The chemical problem at this site is to recognize a largely helical surface in which glutamate carboxylates and small polar groups lie alongside hydrophobic side chains. A binder has to cover the nonpolar parts while supplying partners for the polar groups it takes away from water. The target is an aminoglycoside adenylyltransferase domain-containing protein from Cytobacillus, possibly a single domain of it, and the binder is a 113-residue nanobody. All structures and binding effects described here are predicted by computation, and none is measured.

Target sequence: MNTYWANRIQTFEESIDELTHIADSAIDREVEWTVLGILRQFYTLREKDIISKQGAGEYSLKHLPEKWHPIIVDAINIRRGEENRHYARKRDRIEETIKLSKYLISQSEAIKNKRASLDVKLT

Starting nanobody sequence: DVQLQASGGGSVQAGGSLRLSCVASQNISIGGKLGWYRQVPGSQRERVALIVLKYTLYAGSVEGRFTISRDNAKNSIYLQMNNLKPEDSAVYYCRAYRNGEYWGQGTQVTVSS

Co-folded model of the target and the binder:
């Protein structure tokens, strides 16, 4: 799980200056893919269940800290074909995507570590 | 360490075409930046073409004439150069960037009028 997203986020970090030169619609597709994709995998890890990308976005607006809501809403709006954005500039959307993704990777590792520790105690 | 081996340079008349190749010693499919740069003696290297994710970017002077591509199975990147001009004459270097940068040794392109 985290290797795929970690590699993608590293690419965003290494290439952010170049990425601001591609089409706005292409950036939006990358933002939507990354935000909703990692939220869906985080939901599956946390709840041990399956959810749609739209559902993962909505779940996250109820369960994640409010500071992440603007980029999550932007990703939902992109998926819906709506043009409203909290982050108007391509660079800001990419940067917020990176920040949210790193947060979710960290939270995912914490859940896995806690579960691994509990398994050892039960044996 | 990744080692890059560039080839395909040569001499061609203006209006001609060349295809550059760059083979990596290790798998380059891990999502880093891949590109071609060129240098004329006395000048800094300039970026000619770049692949980031599935997107390609080109210097304005070569857009529409050059095409960068990759073949992950062969650990290779390519630069198809069409409608070559004398000002395209340079040493062309391939570059891979992931956790640091790696350069090919260069291949000379000479375009005569």
């Amino acid at each position: 799980m985290n290797t795929y997203w970690a590699n993608r986020i590293q690419t965003f970090e290494e290439s952010i200056d170049e990425l601001t030169h591609i089409a706005d619609s292409a950036i939006d597709r990358e933002v939507e893919w990354t935000v909703l994709g990692i939220l869906r995998q985080f939901y599956t890890l946390r709840e041990k269940d399956i959810i749609s990308k739209q559902g993962a976005g909505e779940y996250s607006l109820k369960h994640l800290p409010e500071k992440w809501h603007p980029i999550i809403v932007d990703a939902i709006n992109i998926r819906r074909g709506e043009e409203n954005r909290h982050y108007a500039r391509k660079r800001d959307r990419i940067e917020e995507t990176i920040k949210l993704s790193k947060y979710l990777i960290s939270q995912s590792e914490a859940i896995k570590n806690k579960r691994a520790s509990l398994d050892v105690k039960l044996t | 360490d990744v080692q890059l081996q560039a080839s395909g340079g040569g001499s061609v008349q203006a209006g001609g075409s060349l295809r550059l190749s760059c083979v990596a010693s290790q798998n380059i499919s891990i999502g880093g930046k891949l590109g071609w740069y060129r240098q004329v003696p006395g000048s800094q290297r300039e970026r000619v073409a770049l692949i980031v994710l599935k997107y390609t970017l080109y210097a304005g002077s070569v857009e529409g004439r050059f095409t960068i591509s990759r073949d992950n199975a062969k650990n290779s990147i390519y630069l198809q150069m069409n409608n070559l001009k004398p000002e395209d004459s340079a040493v062309y270097y391939c570059r891979a960037y992931r956790n640091g940068e790696y350069w090919g040794q260069g291949t000379q392109v000479t375009v005569s009028s």

Residues are numbered sequentially along each chain, not by an antibody scheme. In the starting model, the nanobody's CDR3 meets target Gln10, Thr11 and Glu14, while its Lys33 and framework Arg47 form salt bridges with target Glu18. CDR2 covers a more hydrophobic stretch that includes target Phe12, Leu19, Ile22 and Ala26, and reaches Glu30. Each mutant is made from the current lead, initially the starting design, and compared with it.

## Mutant 1: G32S

Binder Gly32, in CDR1, only grazes target Glu14. With G32S, predicted binding improves, and the mutant becomes the current lead.

Ser32 rests against target Thr11 and Glu14, hydrogen-bonds to Glu14, and makes a backbone hydrogen bond to Ser15. Binder Arg98 also gives up its salt bridge with Glu14 and gains hydrogen bonds to target Asn7 and Gln10. A small hydroxyl side chain probably suits this polar spot, though the rearrangement of Arg98 may contribute.

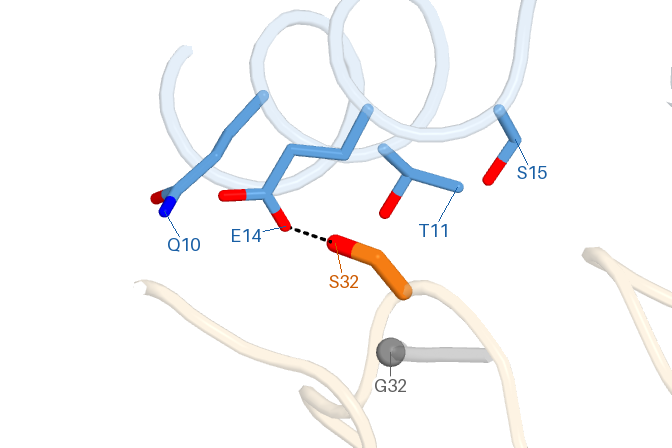
G32S is shown near target Gln10, Thr11, Glu14 and Ser15, with the old side chain in gray, the new one in orange and target residues in blue. Each close-up shows one of several predicted models, with close polar atoms joined by dashes; the text follows the consensus of the predictions, so the two can differ.

## Mutant 2: L57Y

In the current lead, binder Leu57 of CDR2 lies against target Glu18. The model estimates that L57Y greatly diminishes binding, so the mutation is dropped.

Tyr57 contacts target His21 and Ile22 instead. Binder Gly31 gains a backbone hydrogen bond to target Thr11 and binder Tyr55 reaches Ala23, but Ser32 loses its contacts with Thr11 and Glu14. The larger ring may shift the nanobody enough to unseat the serine.

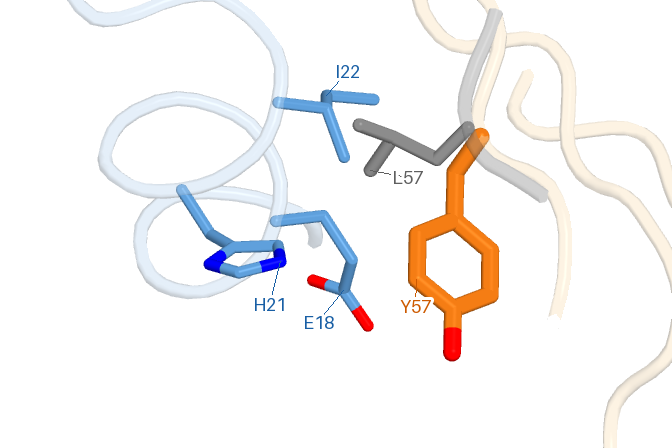
L57Y is shown with target Glu18, His21 and Ile22.

## Mutant 3: Y55W

Binder Tyr55, in CDR2, lies across target Ile22, Ala26 and Glu30 and hydrogen-bonds to Glu30. Predicted affinity for Y55W is severely compromised, and tyrosine stays.

Trp55 extends the contact to target Leu19 and Ile27, and binder Lys54 gains a salt bridge with Glu30. However, the hydrogen bond from position 55 is gone, Ser32 loosens against target Glu14 and Ser15, and Arg98 loses its bond to Gln10. Broader hydrophobic coverage apparently fails to repay the disturbed polar contacts.

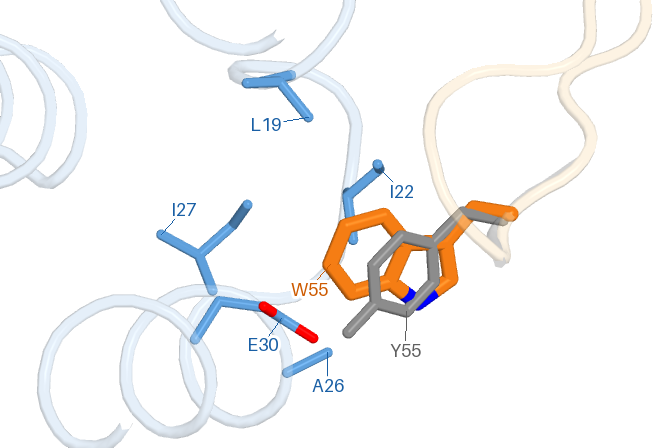
Y55W is shown with target Leu19, Ile22, Ala26, Ile27 and Glu30.

## Mutant 4: G31F

Binder Gly31, in CDR1, makes only marginal contact with target Thr11. The G31F mutant's predicted affinity rises above that of the current lead, which it replaces, carrying G32S with it.

Phe31 has no persistent contact with the target. Its neighbor Ser32 gains a hydrogen bond to target Thr11 and loses the backbone bond to Ser15. Direct contacts do not explain the gain; replacing a flexible glycine may help hold the loop in a useful shape.

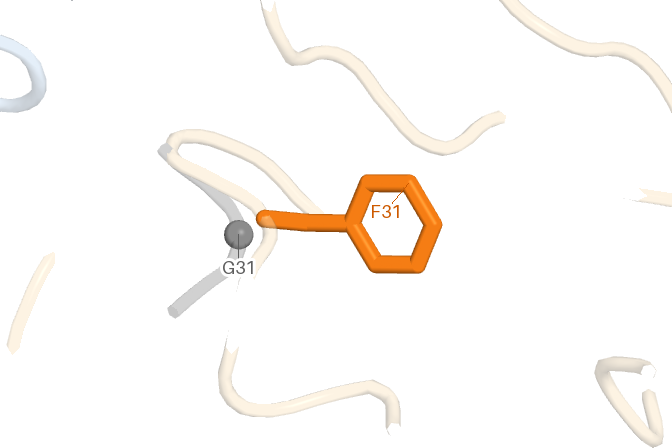
G31F is shown alone, with no target residue close enough to be drawn.

## Mutant 5: N99G

Binder Asn99, in CDR3, hydrogen-bonds to target Gln10 and, through its backbone, to Glu14. With N99G, computed binding holds about steady, and the mutation is not adopted.

Gly99 keeps the backbone bond and loses the one to Gln10. The amide side chain thus seems to add little, perhaps because water serves as a comparable partner for Gln10.

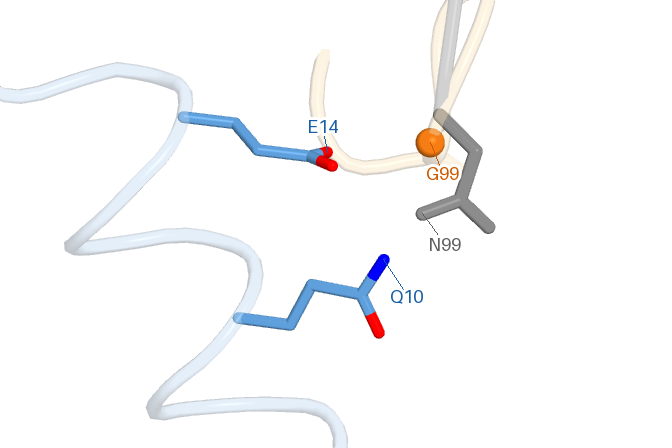
N99G is shown with target Gln10 and Glu14.

## Mutant 6: Y97L

Binder Tyr97, in CDR3, rests against target Glu14. The model estimates that Y97L diminishes binding, and the current lead stands.

Leu97 still touches Glu14, so the contacts alone do not account for the decline. A flat aromatic ring may cover the glutamate, or support the loop, better than a branched aliphatic group.

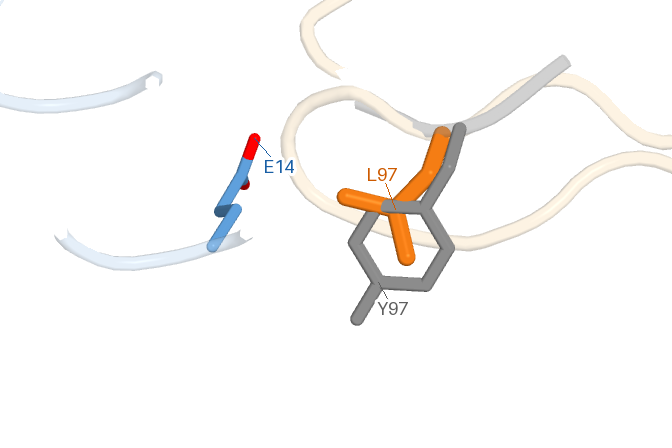
Y97L is shown with target Glu14.

## Mutant 7: K33Q

Binder Lys33, in CDR1, hydrogen-bonds to the backbone of target Glu14, lies against Ser15 and Glu18, and forms a salt bridge with Glu18. Predicted affinity for K33Q is essentially unaltered, and lysine is retained.

Gln33 preserves the bond to the Glu14 backbone and adds one to Ser15, while losing the salt bridge. A neutral hydrogen-bond donor appears sufficient, possibly because binder Arg47 still pairs with Glu18.

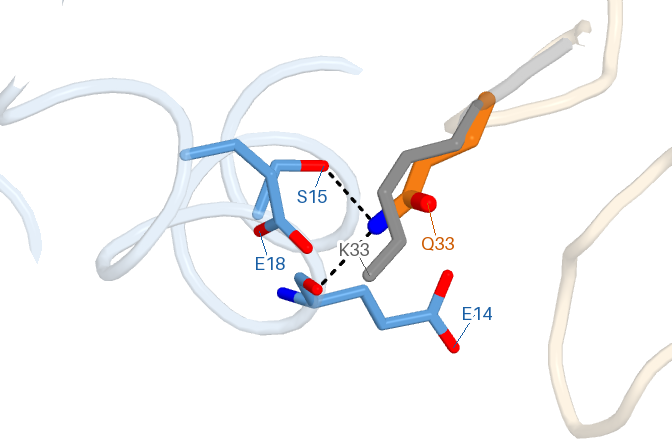
K33Q is shown with target Glu14, Ser15 and Glu18.

## Mutant 8: S32N

Binder Ser32 now fits against target Thr11 and Glu14 and hydrogen-bonds to both. The S32N mutant's predicted affinity sinks far below that of the current lead, and it is set aside.

Asn32 touches only Thr11 and makes neither hydrogen bond. Binder Arg98 also loses hold of target Asn7 and Gln10, while Lys33 gains a bond to Ser15 and Arg47 adds contact with Glu18. The amide is probably too long to take the hydroxyl's place without shifting the pose.

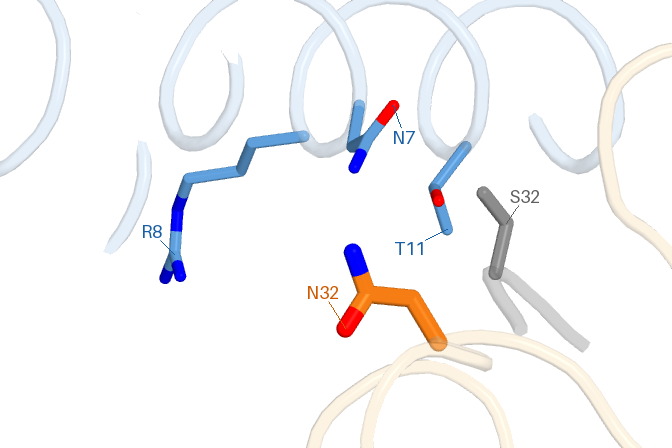
S32N is shown with target Asn7, Arg8 and Thr11, with the old binder laid onto the new pose.

## Mutant 9: Y55I

Binder Tyr55 spans target Ile22 and Ala26 and hydrogen-bonds to Glu30. With Y55I, predicted binding worsens sharply, so the mutation is not kept.

Ile55 retains contact with Ile22 alone. Hydrophobicity by itself seems inadequate here, since isoleucine has neither the reach of the ring nor a donor for the carboxylate.

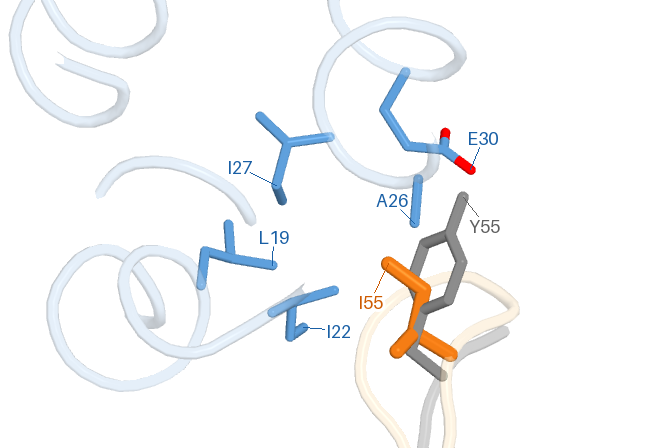
Y55I is shown with target Leu19, Ile22, Ala26, Ile27 and Glu30.

## Mutant 10: R98H

Binder Arg98, in CDR3, lies along target Gln10 and hydrogen-bonds to it and to Asn7. The model estimates that R98H strongly diminishes binding, and arginine remains.

His98 makes no lasting contact with the target, and binder Ser32 fits less closely against Glu14. Histidine is probably too short to reach the amides that the long, donor-rich arginine engages.

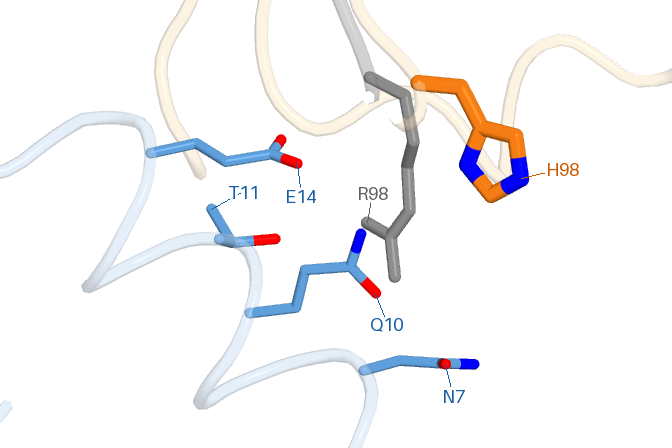
R98H is shown with target Asn7, Gln10, Thr11 and Glu14.

## Mutant 11: S32G

This mutation restores the starting glycine, now beside Phe31, in place of the binder serine that bonds to target Thr11 and Glu14. Predicted affinity for S32G is heavily compromised, and the current lead is unchanged.

Gly32 merely brushes Thr11, and binder Arg98 loses its contact with target Gln10. The serine thus appears to matter both for its own bonds and for positioning Arg98, and Phe31 cannot compensate for its removal.

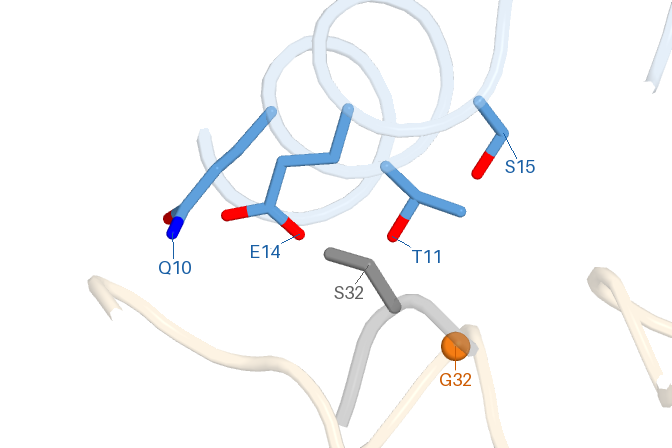
S32G is shown with target Gln10, Thr11, Glu14 and Ser15.

## Mutant 12: S32Y

Here a phenol replaces the small hydroxyl side chain that binder Ser32 presents to target Thr11 and Glu14. The S32Y mutant's computed affinity falls well below that of the current lead, a large loss, and serine stays.

The model cannot place this mutant on the target reliably, so no new contacts can be assigned. A plausible explanation is that tyrosine is too bulky for a space that serine fills and glycine leaves empty.

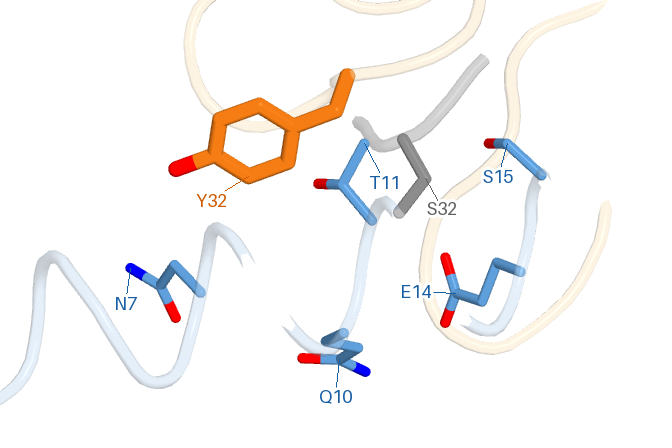
S32Y is shown with target Asn7, Gln10, Thr11, Glu14 and Ser15.

## Mutant 13: Y55R

Binder Tyr55 offers its ring to target Ile22 and Ala26 and its hydroxyl to Glu30. With Y55R, predicted binding worsens, and the mutation is discarded.

Arg55 still touches Ile22 and Ala26 and forms a salt bridge with Glu30, while binder Leu53 gains contact with target Leu19. Charge pairing evidently does not replace the phenol, perhaps because a flexible, charged chain suits the nonpolar patch less well.

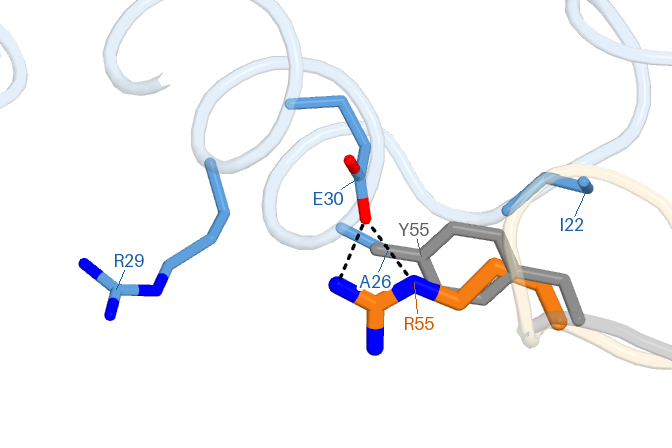
Y55R is shown with target Ile22, Ala26, Arg29 and Glu30.

## Mutant 14: L50I

Binder Leu50, in CDR2, sits against target Glu18. The model estimates that L50I leaves binding about the same, and leucine is kept.

Ile50 maintains that contact, and binder Val52 now touches Glu18 as well. The position seems to accept either branching pattern in an aliphatic side chain of this size.

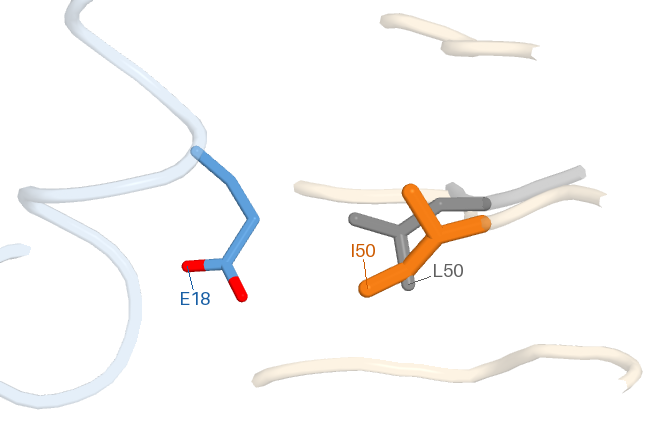
L50I is shown with target Glu18.

## Mutant 15: Y97E

The ring of binder Tyr97 lies against target Glu14. Predicted affinity for Y97E is compromised, so tyrosine remains.

Glu97 puts a negative charge close to Glu14, and binder Arg98 loses its hydrogen bond to target Asn7. Repulsion probably contributes, but neutral leucine also fares worse here, so loss of the ring may be the shared cause.

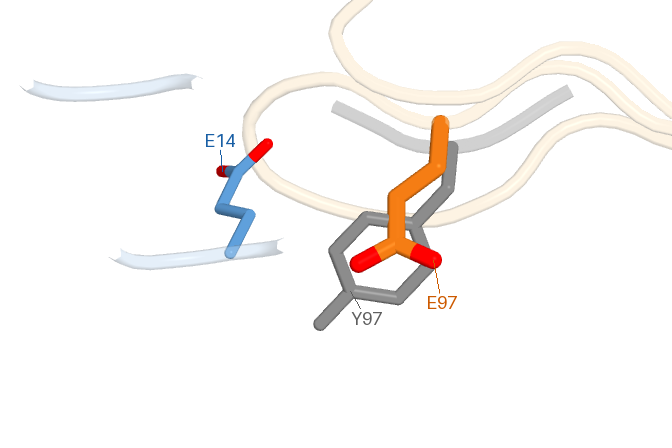
Y97E is shown with target Glu14.

## Mutant 16: Y55A

This mutation removes the phenol with which binder Tyr55 contacts target Ile22, Ala26 and Glu30. The Y55A mutant's predicted affinity drops below that of the current lead, and it is not carried forward.

Ala55 touches only Ile22, consistent with a need for both reach and a polar tip. Isoleucine keeps the same contact yet incurs a larger predicted loss, a difference the contacts leave unexplained.

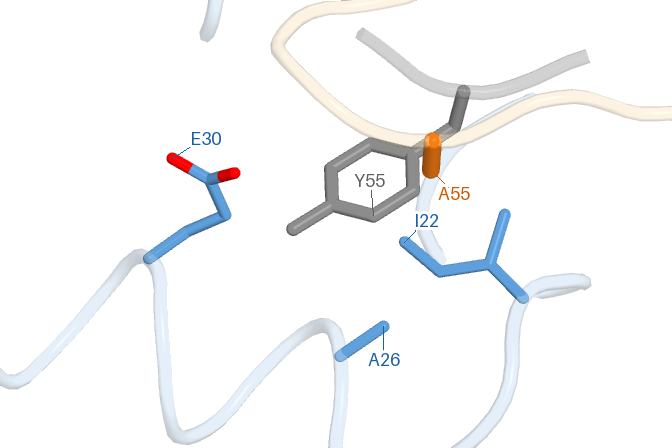
Y55A is shown with target Ile22, Ala26 and Glu30.

## Mutant 17: Y55K

Binder Tyr55 covers target Ile22 and Ala26 while donating a hydrogen bond to Glu30. With Y55K, computed binding worsens, and the current lead stands.

Like arginine, Lys55 contacts Ile22 and Ala26, forms a salt bridge with Glu30, and is accompanied by new contact between binder Leu53 and target Leu19. It also brings positive charge near target Arg29. That repulsion may add to the cost, but the loss of a rigid ring ending in a hydroxyl better fits the whole series.

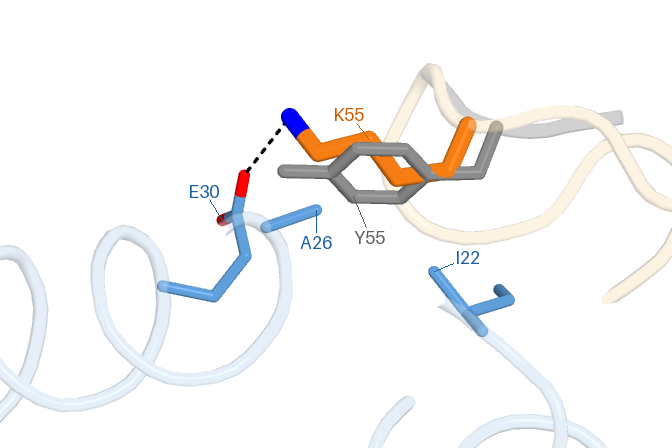
Y55K is shown with target Ile22, Ala26 and Glu30.

## The final design and what the target favors

The best design overall combines G31F and G32S. It is predicted to bind far better than the starting nanobody, with moderate confidence in the modelled interface.

Final nanobody sequence: DVQLQASGGGSVQAGGSLRLSCVASQNISIFSKLGWYRQVPGSQRERVALIVLKYTLYAGSVEGRFTISRDNAKNSIYLQMNNLKPEDSAVYYCRAYRNGEYWGQGTQVTVSS

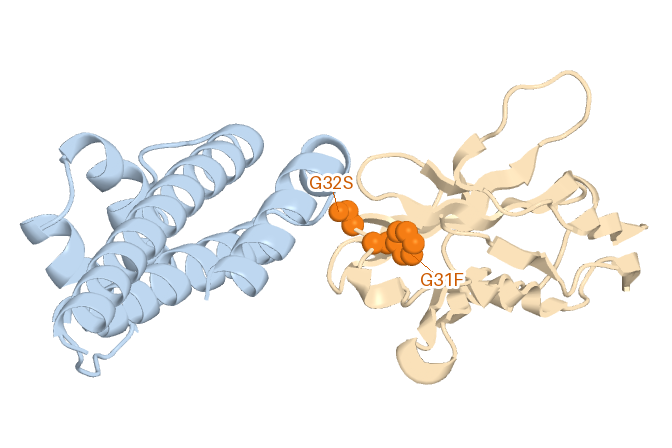
The final complex is shown with the target in pale blue, the binder in pale orange and the side chains that differ from the start as orange spheres.

The predictions favor an interface carried by binder positions 32, 55 and 98. Position 32 calls for serine, small enough to fit against target Thr11 and Glu14 and able to hydrogen-bond to both. Position 55 calls for tyrosine, which covers target Ile22 and Ala26 while bonding to Glu30. Position 98 favors the long reach of arginine toward target Asn7 and Gln10.

Around these, the models prefer tyrosine at binder position 97, leucine over tyrosine at 57, and phenylalanine over glycine at 31, the last apparently for an indirect reason. There is more latitude at 33 (lysine or glutamine), 50 (leucine or isoleucine) and 99 (asparagine or glycine).

The predictions argue against enlarging or removing the side chain of Ser32, shortening Arg98, placing an acid beside target Glu14, or trading Tyr55 for an aliphatic or basic residue. They also disfavor added bulk at binder positions 55 and 57, where new local contacts come with the loss of polar ones elsewhere in the interface.